# Designing a minibinder against a Y1 transposase domain

The target is a transposase Y1 Tnp domain-containing protein from Pseudohongiella spirulinae, possibly just one domain of it.

Target sequence: MFREPRDYRYYLKLWMDCAKRYGLDVHAFCEMTNHIHFLVTNRQKDAISRTMQTVGSNYARYVNREYDRTGSLWEGRHRAHLVQGMEYVMQCYCYIELNPVRTGIAAKPSDYPWSSYHNTAIGSPGWLTRHGTALTDEDAFEVEVCDYH

Starting minibinder, 89 residues: MSEEELLKKLKKEFEEIAKNKKAKLSDGAKVYRKLKKAMHESKDKKIKYEFAWMKMRLQLHLALRFGVKEAEKELKKAIKEFEEEKAKQ

Structure prediction before any mutation:
């Protein structure tokens, strides 16, 4: 689903814009060539579904335009998994941000540019929200996007 | 000791691990186990989250420093030891 660095940046920008529009807090992410993870909290009803619908259609349009494709050549599907409890949410942070090292794409998490590792490790301000900012936060969702075939 | 004081103490222990280039993975695992216990026993949700956050940051630090697989193995052992200790009480 990603061919060049600009594709990674564009997909992330779509997520950032849609998350703000649909009331979705994004806590962590990792973008790999055919596999993407997000850790999120819904602040509004159906925020995950709406985000994925808009990101999916806009990214498919982008790919068609930039790489001279037609139709639905990109067939990414998403799954959202409830992550219950602070401890499992923290494990999901680690899983997502260490994934490039586990898959062998990077020797160190700091060497991989397409993850939230830098934001979590240095606490940089940005569009990401730290889980637990609201006292009601306890659970989250892991959204997995895969490019099948 | 108050939960606030314990949080400050464990934060300092983490910082000492991070600064000490001679620290071993097992030294980090001990702090991790203390954080897991503090998180489990905490009665204040905000402070409980801070223990959990620090525990996650420590795991990331140990994985970066000692290797992802090595850190994961050692920390799983620390969790198992915590669970066994908890079951005896």
């Amino acid at each position: 689903m990603f061919r060049e660095p600009r594709d990674y940046r564009y997909y992330l920008k779509l997520w950032m814009d849609c998350a703000k529009r649909y009331g979705l807090d994004v806590h962590a992410f990792c973008e790999m060539t055919n596999h993407i993870h997000f850790l999120v909290t819904n602040r509004q009803k159906d925020a995950i579904s709406r985000t994925m619908q808009t990101v999916g259609s806009n990214y498919a349009r982008y790919v068609n335009r930039e790489y001279d494709r037609t139709g639905s050549l990109w067939e990414g599907r998403h799954r959202a998994h409830l992550v219950q409890g602070m401890e499992y949410v923290m494990q999901c942070y680690c899983y997502i941000e260490l994934n490039p090292v586990r898959t062998g794409i990077a020797a160190k998490p700091s060497d991989y540019p397409w993850s939230s590792y830098h934001n979590t490790a240095i606490g940089s301000p940005g569009w990401l929200t730290r889980h637990g900012t609201a006292l009601t936060d306890e659970d989250a969702f892991e959204v997995e996007v895969c490019d099948y075939h | 000791m108050s939960e606030e004081e314990l949080l400050k103490k464990l934060k300092k222990e983490f910082e000492e691990i991070a600064k000490n280039k001679k620290a071993k993975l097992s030294d980090g695992a001990k702090v991790y186990r203390k954080l897991k216990k503090a998180m489990h026993e905490s009665k204040d949700k905000k402070i409980k989250y801070e223990f959990a956050w620090m525990k996650m940051r420590l795991q990331l630090h140990l994985a970066l420093r000692f290797g992802v697989k090595e850190a994961e193995k050692e920390l799983k052992k620390a969790i198992k030891e915590f669970e066994e200790e908890k079951a005896k009480q």

The site is a helical surface with adjoining loops, where target Met86, Met90, Tyr93 and Leu98 are bordered by charged Glu87, Arg102 and Arg130. The binder covers it mainly with helix 3, flanked by helices 2 and 4.

Every structure and binding outcome here comes from computation, not measurement. Each round edits the best binder so far, called the reference. Target residues are labelled as such; all others are the binder's.

## Round 1: Tyr49Trp and Glu72Asp

Do Tyr49Trp and Glu72Asp leave binding unchanged?

Prediction: No, binding goes down, so the reference stays.

On helix 3, Trp49 keeps most of tyrosine's packing but loses target Arg130 and the hydrogen bonds to the backbone of target His131 and Gly132. On helix 4, Asp72 preserves the salt bridge to target Arg102. The lost bonds may explain the decline, though neither edit is tested alone.

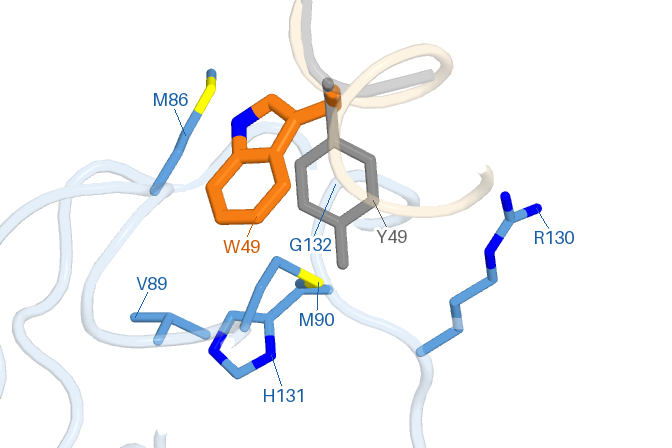
Tyr49Trp near target Met86, Met90 and Arg130 to Gly132, with the old side chain gray, the new one orange and target residues blue. Here and below, any dashes link polar atoms that lie close in one sampled model; the text counts only contacts that most of the models share.

## Round 2: Lys45Tyr, Tyr49Gln and Met56Leu

Does this triple variant improve binding?

Prediction: Yes, greatly, and it becomes the reference.

All three sit on helix 3. Where lysine bonded to the backbone of target Leu135, Tyr45 packs against target Met86 and Leu135 to Asp137, adding backbone hydrogen bonds. Gln49 retains only target Gly132. Leu56 keeps methionine's contacts with target Met90, Tyr93 and Thr120 but drops target Cys94. This round alone cannot assign the credit.

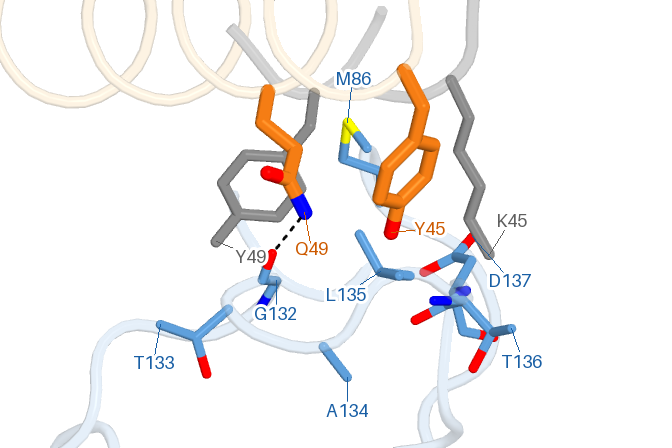
Tyr49Gln and Lys45Tyr near target Met86 and Gly132 to Asp137.

## Round 3: Glu50Asp and Leu60Ala

After Glu50Asp and Leu60Ala, how well does this binder bind?

Prediction: Probably far less well; neither edit is kept.

The variant cannot be placed reliably. In the reference's helix 3, Glu50 pairs with target Arg130, and Leu60 rests against target Leu98, Tyr117 and Thr120. Shortening both could strain the salt bridge and leave a hydrophobic gap.

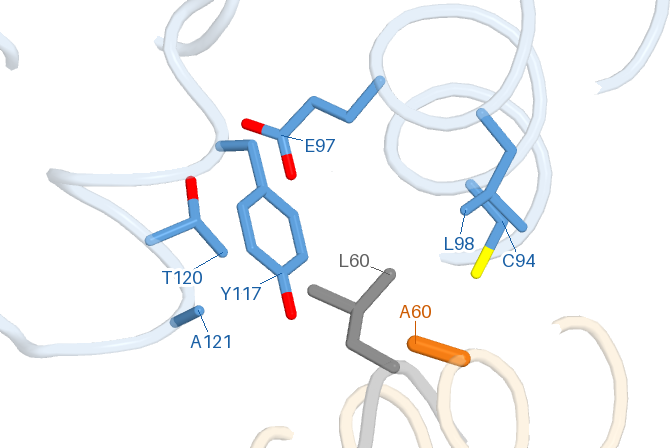
Leu60Ala near target Leu98, Tyr117 and Thr120.

## Round 4: Glu50Trp and Glu72Trp

How would binding shift with Glu50Trp and Glu72Trp?

Prediction: It would likely weaken sharply, so the reference stands.

Glu50 pairs with target Arg130, while Glu72 only grazes target Arg102. Replacing both negative charges with bulky rings plausibly suits these arginines poorly, but no trustworthy complex emerges to confirm it.

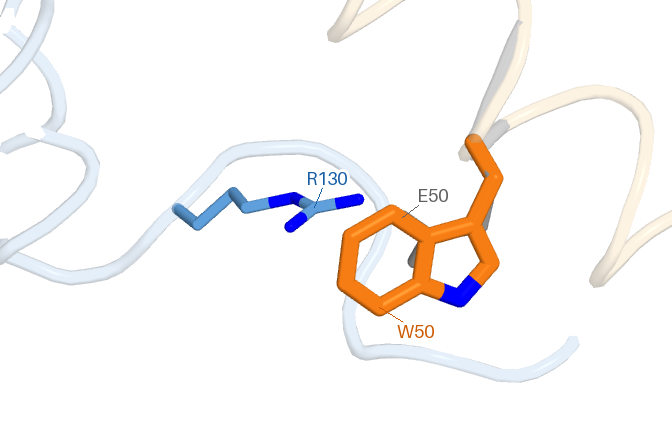
Glu50Trp beside target Arg130, overlaid on the reference pose.

## Round 5: Lys46Phe, Gln49Ile and Leu60Glu

Tighter or looser binding after these edits?

Prediction: Much looser, and all are discarded.

The binder's position becomes uncertain. Lys46, on helix 3, only brushed target Leu135. Isoleucine cannot make Gln49's side-chain hydrogen bonds, and Glu60 would bring charge to the hydrophobic patch around target Leu98. Either change could be costly.

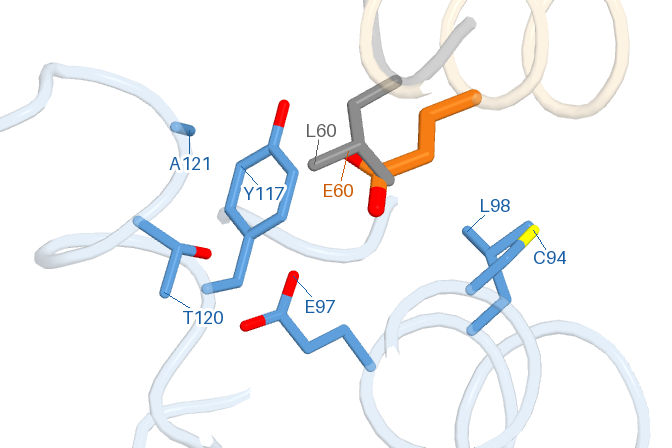
Leu60Glu near target Leu98, Tyr117 and Thr120.

## Round 6: Gln49Ser and Leu60Ile

Could you tell me whether Gln49Ser and Leu60Ile weaken or strengthen the grip?

Prediction: They weaken it severely and are dropped.

No dependable pose results. Serine may be too short to reach target Gly132 as glutamine does. Isoleucine is as hydrophobic as leucine but branches nearer the backbone, so it may fit less well against target Leu98 and Tyr117.

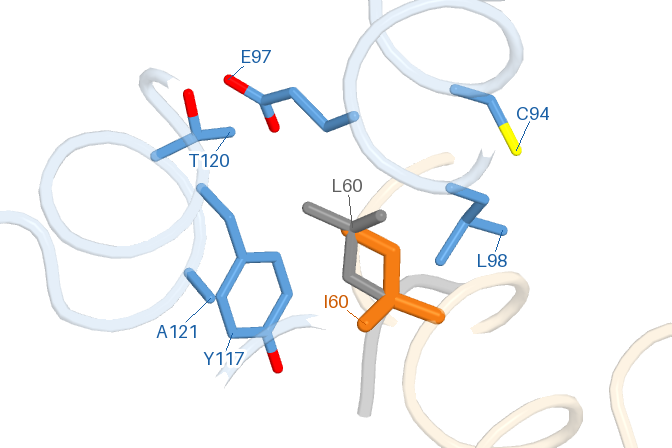
Leu60Ile near target Leu98, Tyr117 and Thr120.

## Round 7: Lys36Asn, Trp53Tyr and Lys55His

Do these edits leave binding unchanged?

Prediction: No, binding falls steeply; the reference holds.

Lys36 on helix 2 and Lys55 on helix 3 both form salt bridges with target Glu87, and their replacements are largely uncharged. Tyrosine also offers less surface than Trp53, which spans target Tyr93, Thr120 and Arg130 from helix 3. With docking unresolved, these remain suspected causes.

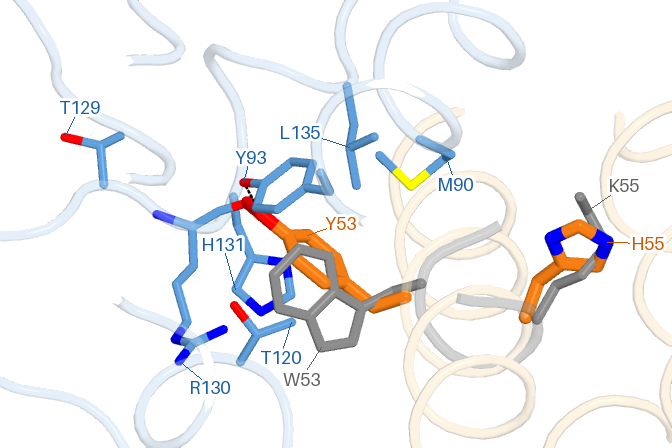
Trp53Tyr and Lys55His near target Met90, Tyr93, Thr120 and Arg130.

## Round 8: Lys48Arg and Leu56Met

Does the variant with Lys48Arg and Leu56Met improve binding?

Prediction: No, it is a large regression and is set aside.

Lys48, on helix 3, lies against target Met86, and Leu56 against target Met90, Tyr93 and Thr120. Both edits are conservative, and methionine was accommodated in the starting design, so the contacts do not explain why no convincing pose appears.

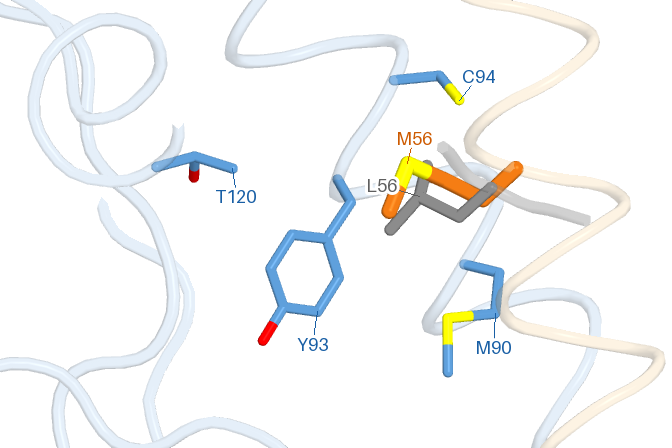
Leu56Met near target Met90, Tyr93, Cys94 and Thr120.

## Round 9: Trp53Tyr and Leu56Ala

After Trp53Tyr and Leu56Ala, how well does this binder bind?

Prediction: Probably much less well, so neither goes forward.

Trp53 and Leu56, a helical turn apart, share target Tyr93 and Thr120. Shrinking both may hollow out the interface's center, although the variant's placement is too uncertain to inspect.

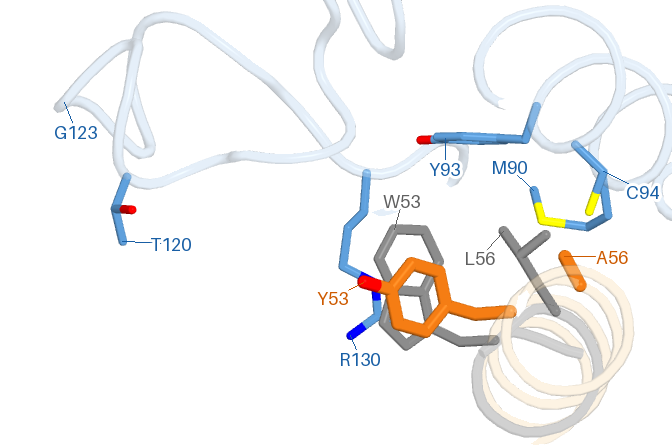
Trp53Tyr and Leu56Ala near target Met90, Tyr93, Thr120 and Arg130.

## Round 10: Tyr45Lys and Gln49Tyr

How would binding shift with Tyr45Lys and Gln49Tyr?

Prediction: It would probably strengthen, making this the new reference.

Lys45 gives up tyrosine's broad packing but forms a salt bridge with target Glu138 and bonds to the backbone of target Leu135. Tyr49 extends beyond glutamine's small footprint to target Met86, Met90, His131 and Leu135.

Both edits restore starting residues, leaving Met56Leu as the only difference from the start. That isolates it as the source of the predicted gain so far, perhaps because leucine fills this hydrophobic spot with less flexibility than methionine.

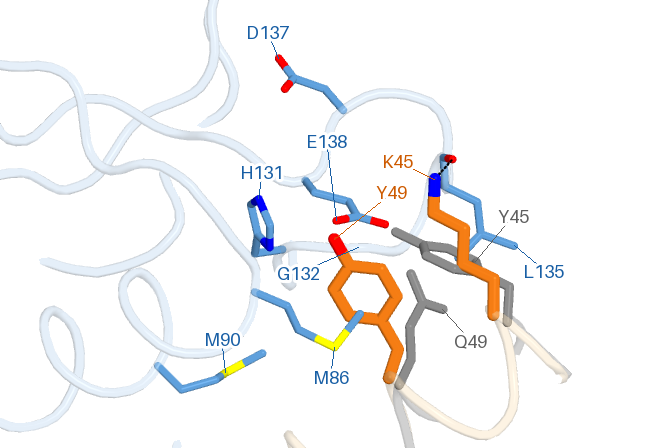
Gln49Tyr and Tyr45Lys near target Met86, Met90, Leu135 and Glu138.

## Round 11: Val68Leu and Glu72Trp

Tighter or looser binding after Val68Leu and Glu72Trp?

Prediction: Far looser; the reference is retained.

On helix 4, Val68 nestles against target Leu98, Val101 and Arg102, and Glu72 now pairs with that arginine. Added bulk and lost charge may both interfere, and the model settles on no clear arrangement.

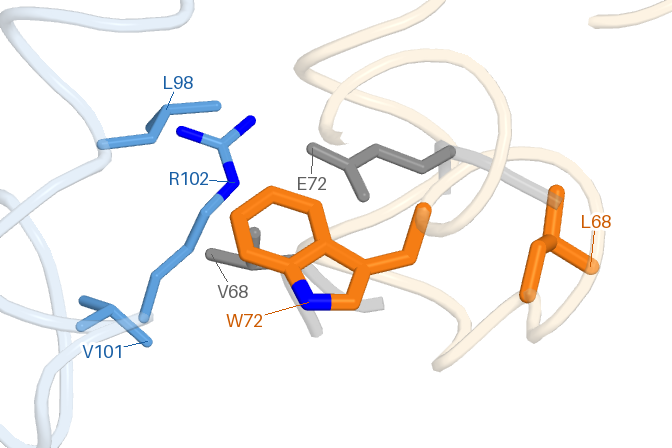
Val68Leu and Glu72Trp near target Leu98, Val101 and Arg102, overlaid on the reference pose.

## Round 12: Lys46Asp, Gln59Ala and Glu72Asp

Would you say these edits weaken or strengthen the grip?

Prediction: They weaken it greatly and are rejected.

Previously, Lys46 grazed target Leu135, Gln59 on helix 3 touched target Cys94, and Glu72 paired with target Arg102. None of the replacements holds a steady contact. The binder shifts, also separating Lys36 from target Glu87. Asp72 kept its salt bridge in round 1, so its shortness alone seems an insufficient explanation.

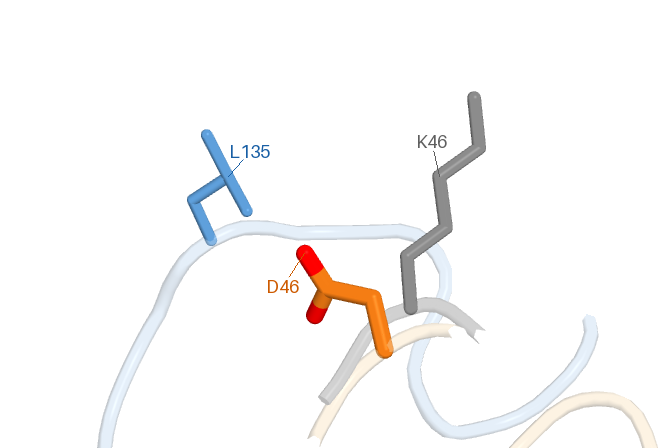
Lys46Asp beside target Leu135.

## Round 13: Met39Tyr, Arg57Thr and Ala63Trp

Do these edits leave binding unchanged?

Prediction: No, binding drops substantially, and the reference remains.

Met39 on helix 2 leans on target Met86 and Glu87. On helix 3, Arg57 bonds to the backbone of target Thr120 and Ala121, and Ala63 meets target Leu98. The rings might crowd the interface and threonine might fall short, but no credible pose is available to check.

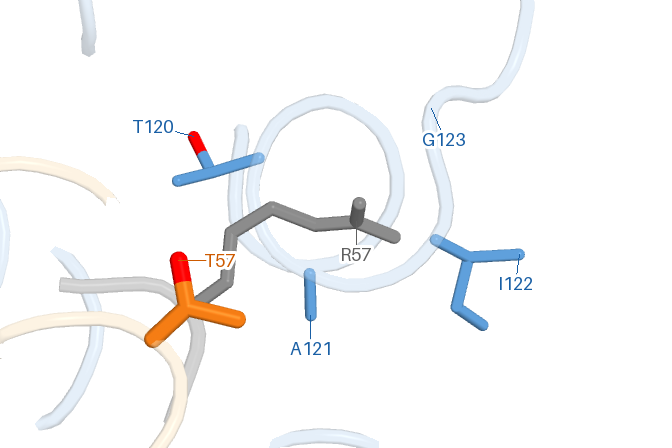
Arg57Thr near target Thr120 and Ala121, overlaid on the reference pose.

## Round 14: Met39Asn, Arg57Leu and Leu64Phe

Does this variant improve binding?

Prediction: No, binding is about the same, so the reference continues.

Asn39 scarcely reaches methionine's former partners, and Leu57 trades hydrogen bonds for packing on target Thr120. On helix 3, Phe64 exchanges leucine's packing on target Lys108 and Pro109 for contact with target Ser110 and a hydrogen bond from its own backbone to target Lys108. These positions may be tolerant, or gains and losses may cancel.

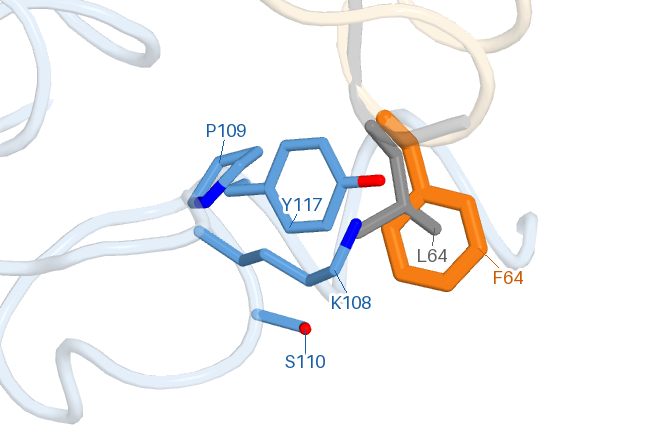
Leu64Phe near target Lys108, Pro109, Ser110 and Tyr117.

## Round 15: Glu50Asp and Glu72Lys

After Glu50Asp and Glu72Lys, how well does this binder bind?

Prediction: Probably far less well; both edits are left behind.

Asp50 keeps the salt bridge to target Arg130, but Lys72 loses target Arg102, plausibly through charge repulsion. The binder moves, and Lys36 and Met39 part from target Glu87.

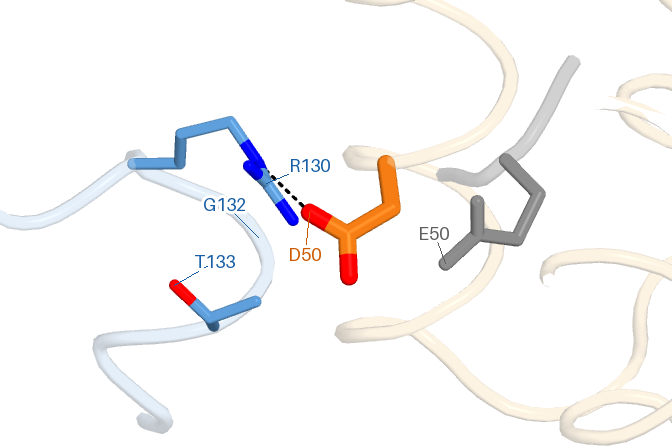
Glu50Asp near target Arg130, Gly132 and Thr133.

## Round 16: Lys45Pro, Arg57Lys and Leu60Met

How would binding shift with these edits?

Prediction: It would likely weaken a great deal, leaving the reference in place.

The binding mode becomes unclear. Proline cannot reproduce Lys45's salt bridge to target Glu138 and may distort helix 3. Lysine has fewer hydrogen-bond donors than Arg57 for the target backbone, and methionine may not match Leu60's fit between target Cys94, Leu98 and Tyr117.

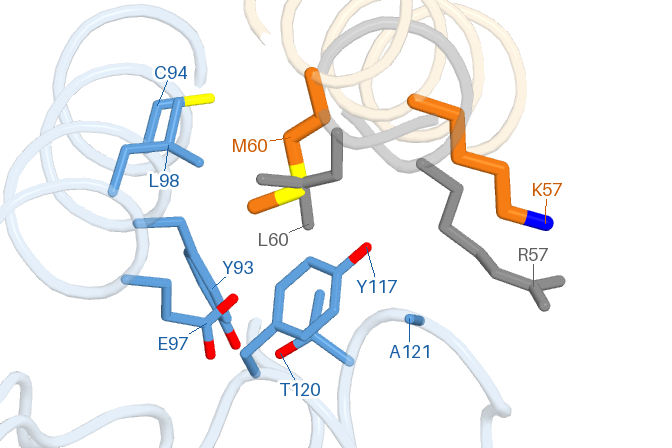
Leu60Met and Arg57Lys near target Leu98, Tyr117, Thr120 and Ala121.

## Round 17: Arg57Gln, Gln59Asn and Leu64Glu

Tighter or looser binding after these edits?

Prediction: Tighter, and this variant becomes the reference.

Gln57 keeps the backbone bond to target Thr120 but loses target Ala121, and Asn59 still touches target Cys94. Glu64 retains leucine's packing on target Lys108 and Pro109, adds target Tyr117, and hydrogen-bonds to both the backbone and side chain of target Ser110. A carboxylate suits those donors and may drive the gain, though it is not tested alone.

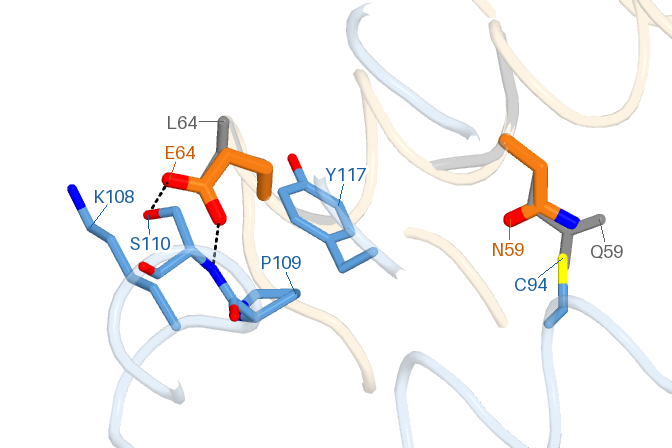
Leu64Glu and Gln59Asn near target Cys94, Lys108 to Ser110 and Tyr117.

## What the predictions favor

The best design is round 17's, carrying Met56Leu, Arg57Gln, Gln59Asn and Leu64Glu. It has a confidently modelled interface and is predicted to bind far better than the start.

Final sequence: MSEEELLKKLKKEFEEIAKNKKAKLSDGAKVYRKLKKAMHESKDKKIKYEFAWMKLQLNLHLAERFGVKEAEKELKKAIKEFEEEKAKQ

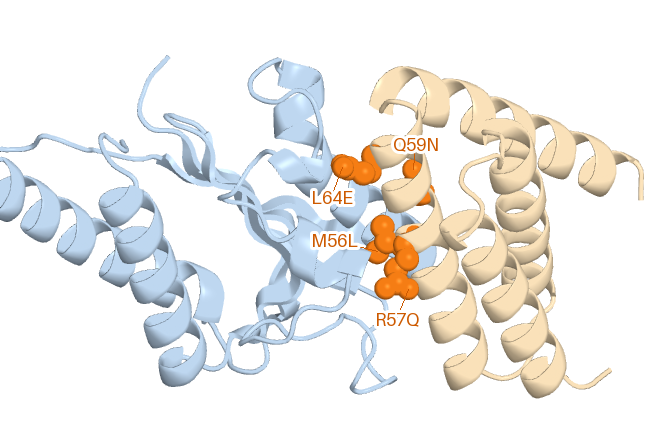
The final complex, with the target pale blue, the binder pale orange and side chains that differ from the start as orange spheres.

The predictions favor a hydrophobic stripe along helix 3: aromatic Tyr49 and Trp53, then Leu56 and Leu60, covering target Met86, Met90, Tyr93, Leu98 and Thr120. Leucine at 56 has the clearest individual support. Compact Ala63 and Val68 complete the packing around target Leu98.

Around this stripe, they favor complementary charges: Lys36 and Lys55 for target Glu87, Lys45 for target Glu138, Glu50 for target Arg130, and Glu72 for target Arg102. The best design also places hydrogen-bonding side chains at 57 and 64, facing target Thr120 and Ser110.

They disfavor shrinking Trp53 or Leu56, replacing Leu60, adding bulk at 63 or 68, and removing or reversing the charge at 72. Because these edits all come in combinations, each warning remains an inference.